# Mutational analysis of a minibinder against a glyoxalase

The target is a glyoxalase from Pseudomonadota.

Target sequence: MQSSLIAILPCNDLDRTEAFFVRLGFKREHDSSGDYRMLADGFGAQIHLNQAVEGWLVPGSNPFGLYLYRKDVDELATAFRDEIDAEPSDKPWGMYEFALNAPDDMLVRVGWPTHLR

Starting binder sequence: MFGLIVELDDGEFSVRVIAENRKTGEEKIIDMDFDSSFSPEEIAEKIVKKFYEFAKKGFVAFLIPIDDDLLGPSPAGVKPVSH

Structure prediction before any mutation:
Amino acid sequence: MQSSLIAILPCNDLDRTEAFFVRLGFKREHDSSGDYRMLADGFGAQIHLNQAVEGWLVPGSNPFGLYLYRKDVDELATAFRDEIDAEPSDKPWGMYEFALNAPDDMLVRVGWPTHLR
Amino acid sequence: MFGLIVELDDGEFSVRVIAENRKTGEEKIIDMDFDSSFSPEEIAEKIVKKFYEFAKKGFVAFLIPIDDDLLGPSPAGVKPVSH
């Protein structure tokens, strides 16, 4: 069994944020509810979405990023090409990646280890 | 509120935190290593505190798990960024 890490992400609009992650291949897991949504992308990532307290999550100041390990980086970059400013590239932290803005200006990076490409 | 759930298979856990300043683009990279003396709850708490420390300084933080299966042996000449 491998260690795992699940981010719990506050959202101002749960439906909008879920729809964004569905475009990345996430699906609801069986114990999800309308107020606490558990999603998995089938590539090892799990996230939980919950409703942010009104006024606490300011989009231009959202300090929380999410990183997704996805071998299909290039396919995803193509699918999101109208929403990204830059194509995937090698980064100094050892990843080949690109970046997206999720709802609430949450920065999402999608990458794969450069040495495993 | 941002949170983390950590599950361990062997009692050691490592992550790489990448922080990017929203205004300047400055990037910081640190590795956080946890030996078997840390519970999953302690690990999650310490990582979340690190995220909020970066947030106070204007950074967005990202978490990259340092998973031995994904990182494997490095190719010759490729080194992890030190913490």

Every structure and binding effect described here is predicted by computation rather than measured.

## Design 1

F13T, F62H and V81I leave predicted binding essentially unchanged. Binder His62 keeps the phenylalanine's packing against target Gly65, Leu66, Leu107 and Arg109, and adds hydrogen bonds to the last two. The smaller Thr13 loses most of its contact with target Ser3 and Leu5, possibly offsetting that gain. The starting binder remains the parent sequence.

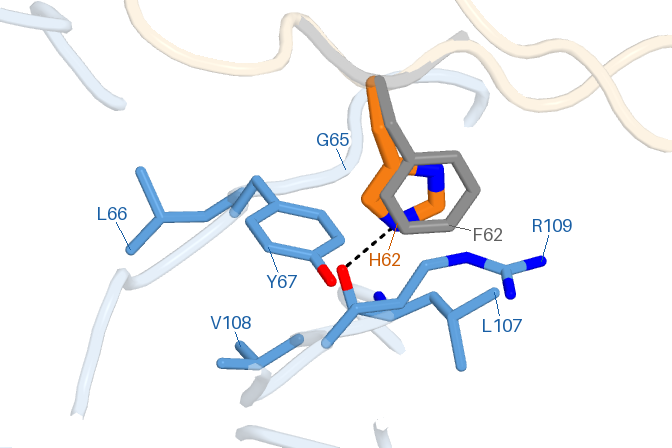
F62H near target Leu107 and Arg109, with the old side chain gray, the new one orange and target residues blue. Dashes in these pictures mark polar contacts in a single prediction; the discussion ignores those that don't recur across predictions.

## Design 2

With F2Q, E27V, V60T and D69H, predicted binding is about the same, so the parent sequence stands. The pose shifts: binder Gln2 gives up the phenylalanine's packing on target Leu9 and Phe64, and Thr60, polar but valine-sized, keeps target Leu107 while losing Pro63.

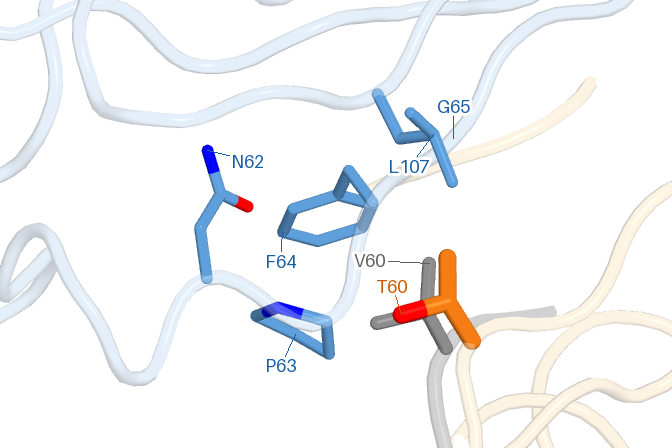
V60T beside target Pro63 and Leu107.

## Design 3

F13A, V60W, F62Y and D67L sharply reduce predicted binding and are discarded. No reliable pose emerges, so any explanation is tentative. Tryptophan may be too bulky for the space binder Val60 occupies against target Pro63 and Leu107.

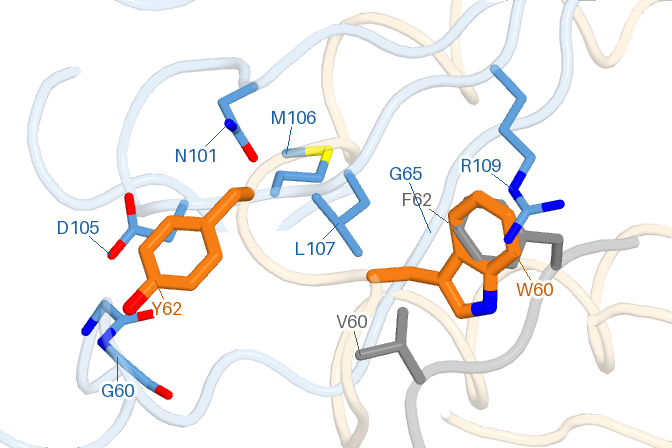
F62Y and V60W overlaid on the parent pose, near target Asp105, Leu107 and Arg109.

## Design 4

Combining F2Q, E7Y and L63Q greatly reduces predicted binding, and the binder cannot be placed with confidence. F2Q is tolerated in design 2, which shifts suspicion to the two strand mutations. In the parent sequence, Glu7 pairs with the backbone of target Ser4, and Leu63 makes a hydrophobic contact with target Leu5 that glutamine may serve poorly.

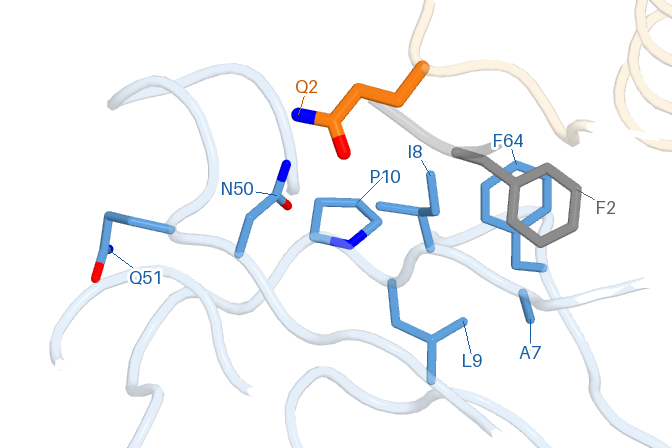
F2Q near target Leu9, Pro10 and Phe64.

## Design 5

F62I, L63W, I64M and G72Y make no appreciable difference to predicted binding and are not kept. The binder's fourth strand stays hydrophobic, with Trp63 additionally reaching target Ala7 and Met64 reaching target Met95. Binder Tyr72 gains a hydrogen bond to target Tyr69, while Arg22 loses one to target Asn62. Added contacts need not bring a net benefit.

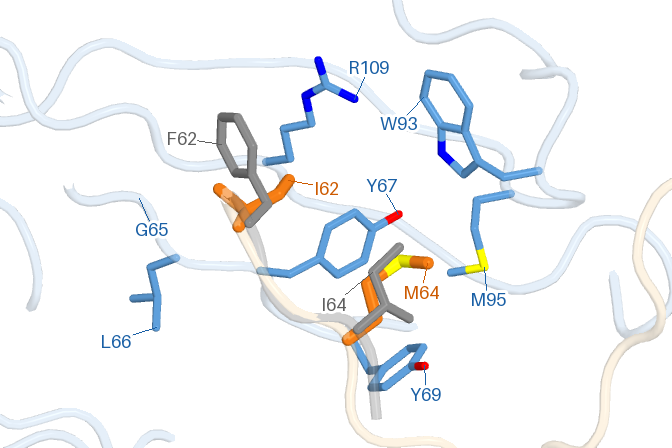
F62I and I64M with target Tyr67, Tyr69, Met95 and Arg109.

## Design 6

After E7H, R22Y, F62W and G72Q, predicted binding is effectively unchanged, and the parent sequence is retained. Binder His7 still pairs with target Ser4, an interaction made through the backbone. Trp62 adds a hydrogen bond to the backbone of target Leu107, whereas Tyr22 trades arginine's bonds to target Asn62 and Asp105 for packing against Leu107.

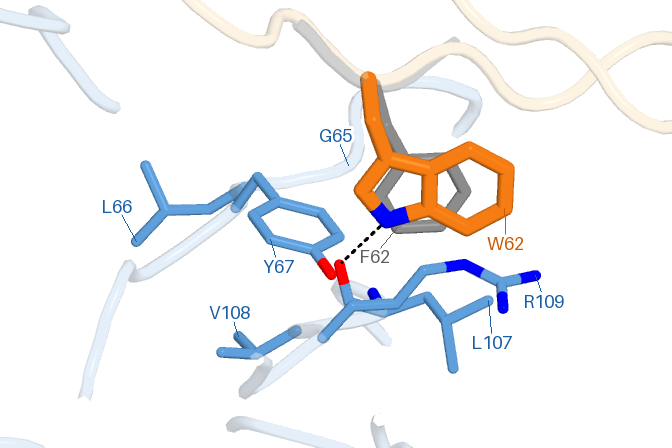
F62W beside target Tyr67, Leu107 and Arg109.

## Design 7

V15W, R22T, V60F and F62Y strongly reduce predicted binding, leaving no dependable pose. As in design 3, an aromatic residue at binder position 60 accompanies Tyr62, so crowding near target Pro63 and Leu107 is plausible. The other two mutations may also contribute.

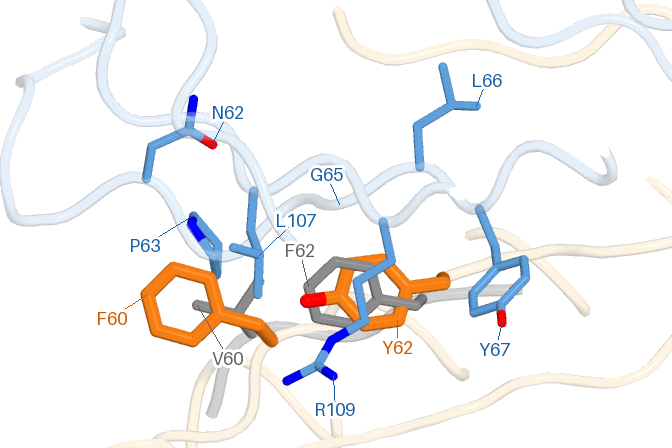
F62Y and V60F near target Pro63, Leu107 and Arg109.

## Design 8

For F2L, L8F, V60L and F62Y, predicted binding is reduced. Binder Leu60 and Tyr62 both lose contact with target Leu107, although the tyrosine hydrogen-bonds to target Arg109, and Leu2 no longer reaches target Leu9. Lost hydrophobic packing is a likely cause. Because Tyr62 again comes with a larger residue 60, their effects cannot be separated.

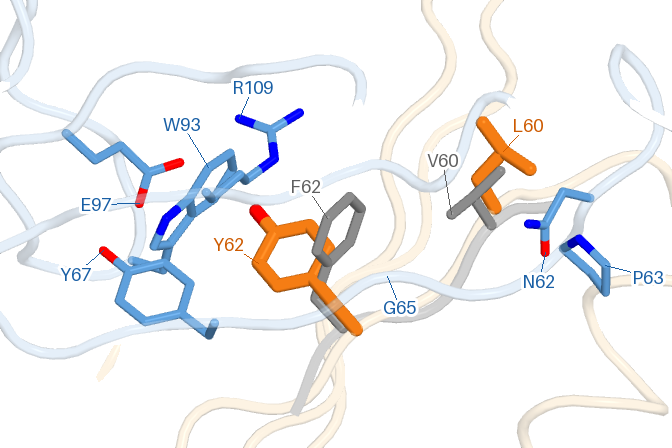
F62Y and V60L with target Pro63, Tyr67 and Arg109.

## Design 9

G3W, V6Q and V60T cause a large reduction in predicted binding, with no trustworthy pose. V60T is tolerated in design 2, pointing to the first-strand mutations. Binder Gly3 pairs with the backbone of target Ile8, and a large side chain could obstruct that close approach.

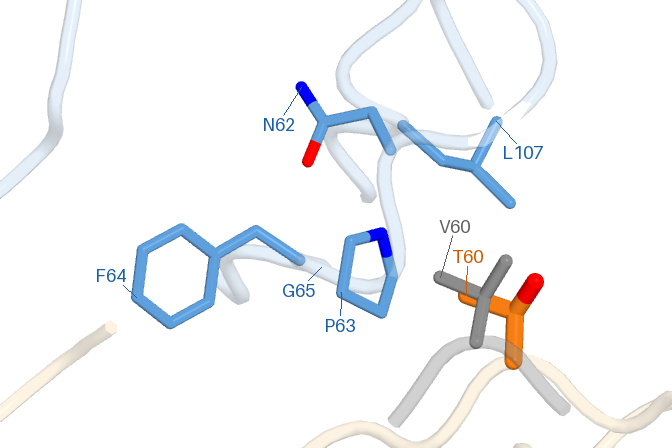
V60T near target Pro63, Phe64 and Leu107.

## Design 10

R22Y, F51V, Y52F and P65K improve predicted binding, and this design becomes the parent sequence. Binder Lys65 keeps proline's backbone hydrogen bond to target Tyr69 and extends along target Ser3, Ser4 and Leu5, hydrogen-bonding to Ser3. In the binder helix, Val51 now rests against target Phe64 alongside Phe52. These gains may outweigh the hydrogen bonds lost with Arg22, but no mutation is isolated as the cause.

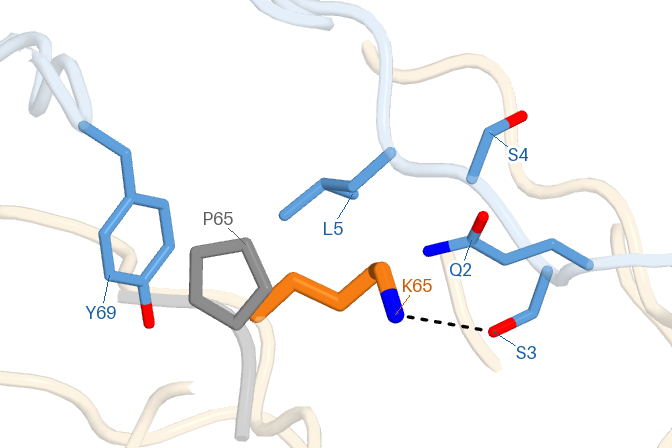
P65K beside target Ser3, Ser4, Leu5 and Tyr69.

## Design 11

With E7W, F52W, A61Q and I64V, predicted binding falls far below that of the new parent sequence. The pose is too uncertain to assign a cause. Binder Glu7 and Ala61 ordinarily pair with target Ser4 and Gly65, and Phe52 lies against target Phe64, so added bulk could disturb any of these sites.

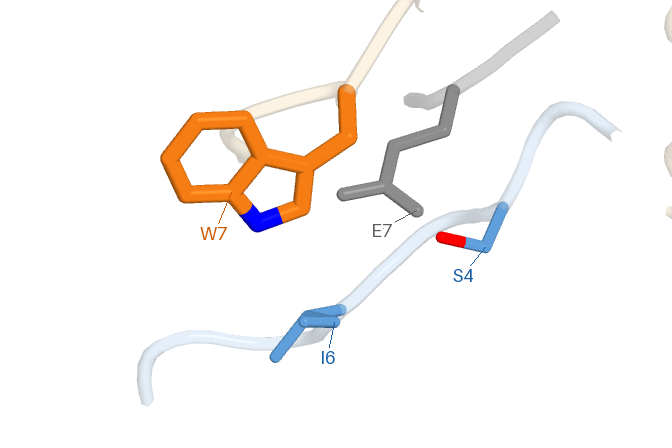
E7W next to target Ser4 and Ile6.

## Design 12

F2R, V60A and L70V severely reduce predicted binding, and the modelled complex is unreliable. Arginine puts a charge where binder Phe2 meets target Leu9, Pro10 and Phe64. The other mutations shorten side chains that touch target Leu107 and Tyr69, so several hydrophobic contacts may weaken together.

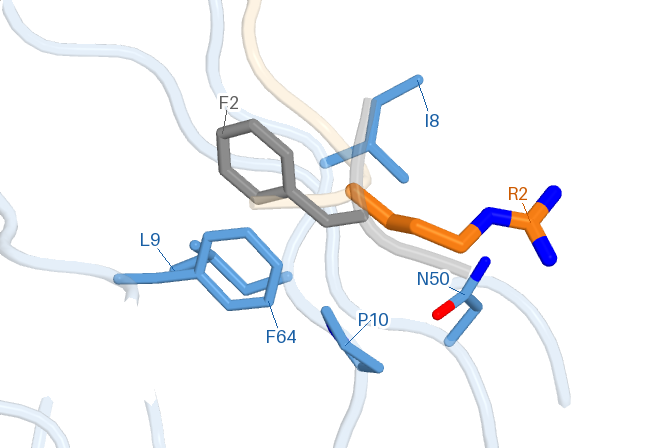
F2R overlaid on the parent pose, near target Leu9, Pro10 and Phe64.

## Design 13

A61V and I64L give improved predicted binding and are carried forward. Binder Val61 makes backbone hydrogen bonds with target Pro63 and Gly65, where alanine in the parent sequence bonds only to Gly65. Leu64 preserves packing against target Tyr67 and Tyr69, while Phe62 gains target Leu66 and Leu70 gains target Trp112. Together, the mutations may seat the fourth strand more closely.

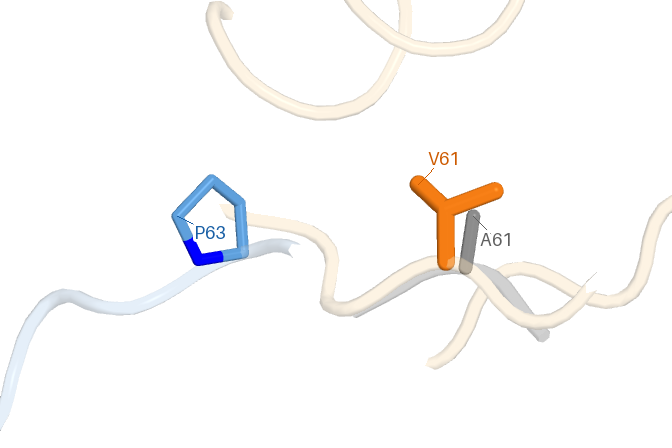
A61V beside target Pro63.

## Design 14

Introducing G3I and D69F greatly reduces predicted binding and yields no credible pose. Binder Asp69 only grazes target His115 and Leu116, whereas Gly3 pairs with target Ile8. With design 9, this suggests little room for a side chain at position 3, although neither design mutates it alone.

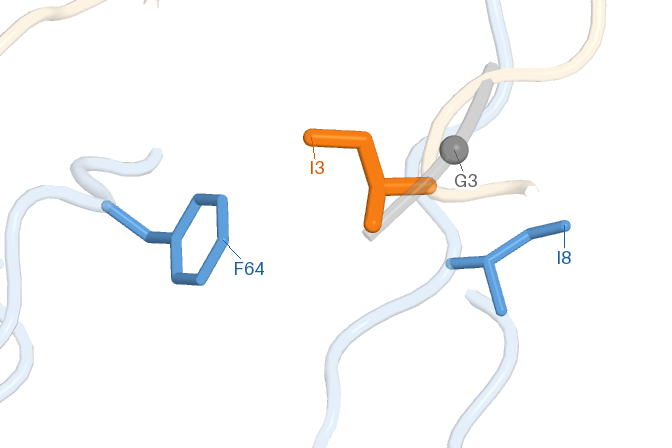
G3I near target Ile8 and Phe64.

## Design 15

With M1Q, E20Y and Y22R, predicted binding is improved, and all three enter the parent sequence. Binder Tyr20 packs against target Leu107, and the salt bridge to target Arg109 passes from binder Glu20 to Glu27. The restored Arg22 hydrogen-bonds to the backbones of target Asn62 and Asp105. Gln1 keeps a backbone bond to target Asn50 but loses methionine's packing, so positions 20 and 22 seem the likelier source of the gain.

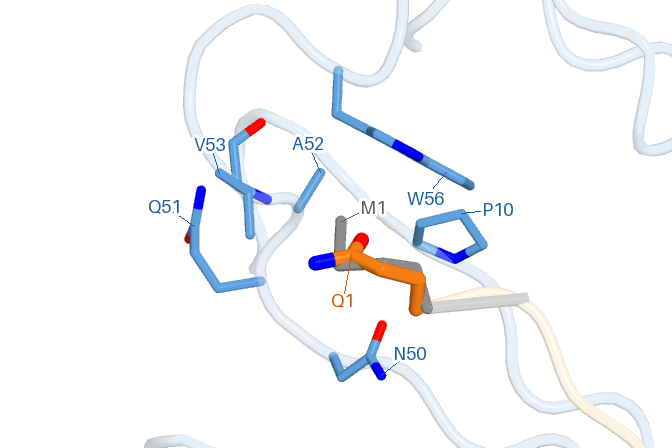
M1Q with target Asn50, Ala52, Val53 and Trp56.

## Design 16

Q1M, K65P and V78S leave predicted binding roughly unchanged and are not adopted. Binder Met1 and Pro65 retain the backbone hydrogen bonds to target Asn50 and Tyr69, respectively, and Ser78 has no stable target contact. Proline loses target Ser3 and Ser4, but binder Asp9 regains a bond to Ser3. Lys65 therefore appears dispensable in this background.

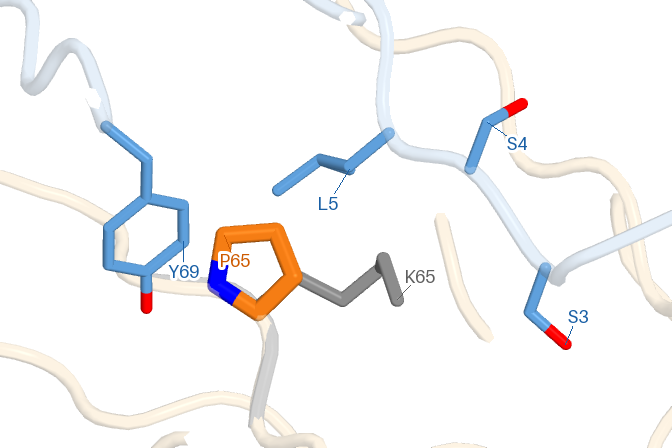
K65P beside target Ser3, Leu5 and Tyr69.

## Best design and target preferences

Design 15 is the best overall, with predicted binding greatly improved over the start. It carries M1Q, E20Y, F51V, Y52F, A61V, I64L and P65K.

Final binder sequence: QFGLIVELDDGEFSVRVIAYNRKTGEEKIIDMDFDSSFSPEEIAEKIVKKVFEFAKKGFVVFLLKIDDDLLGPSPAGVKPVSH

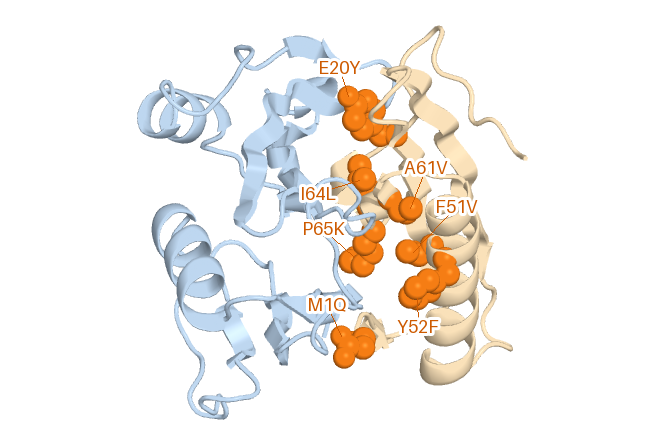
The final complex, with the target pale blue, the binder pale orange and side chains that differ from the start as orange spheres.

The predictions favor a binder that pairs two strands with the target backbone: Gly3, Ile5 and Glu7 with target Ile8, Ile6 and Ser4, and Val61 with target Pro63 and Gly65. Around these, they favor hydrophobic side chains, with binder Phe2, Val51 and Phe52 against target Phe64, Leu63 against target Leu5, and Leu64 against target Tyr67 and Tyr69. Target Leu107 is best covered by a compact binder Val60 with aromatic Tyr20 and Phe62, though position 62 also accepts histidine, isoleucine or tryptophan. Binder Arg22 and Glu27 supply nearby hydrogen bonds and a salt bridge.

The predictions disfavor bulk at binder position 3, a larger residue 60 combined with Tyr62, and weakening several hydrophobic contacts as in design 12. Each of these preferences is inferred from mutations made in combination.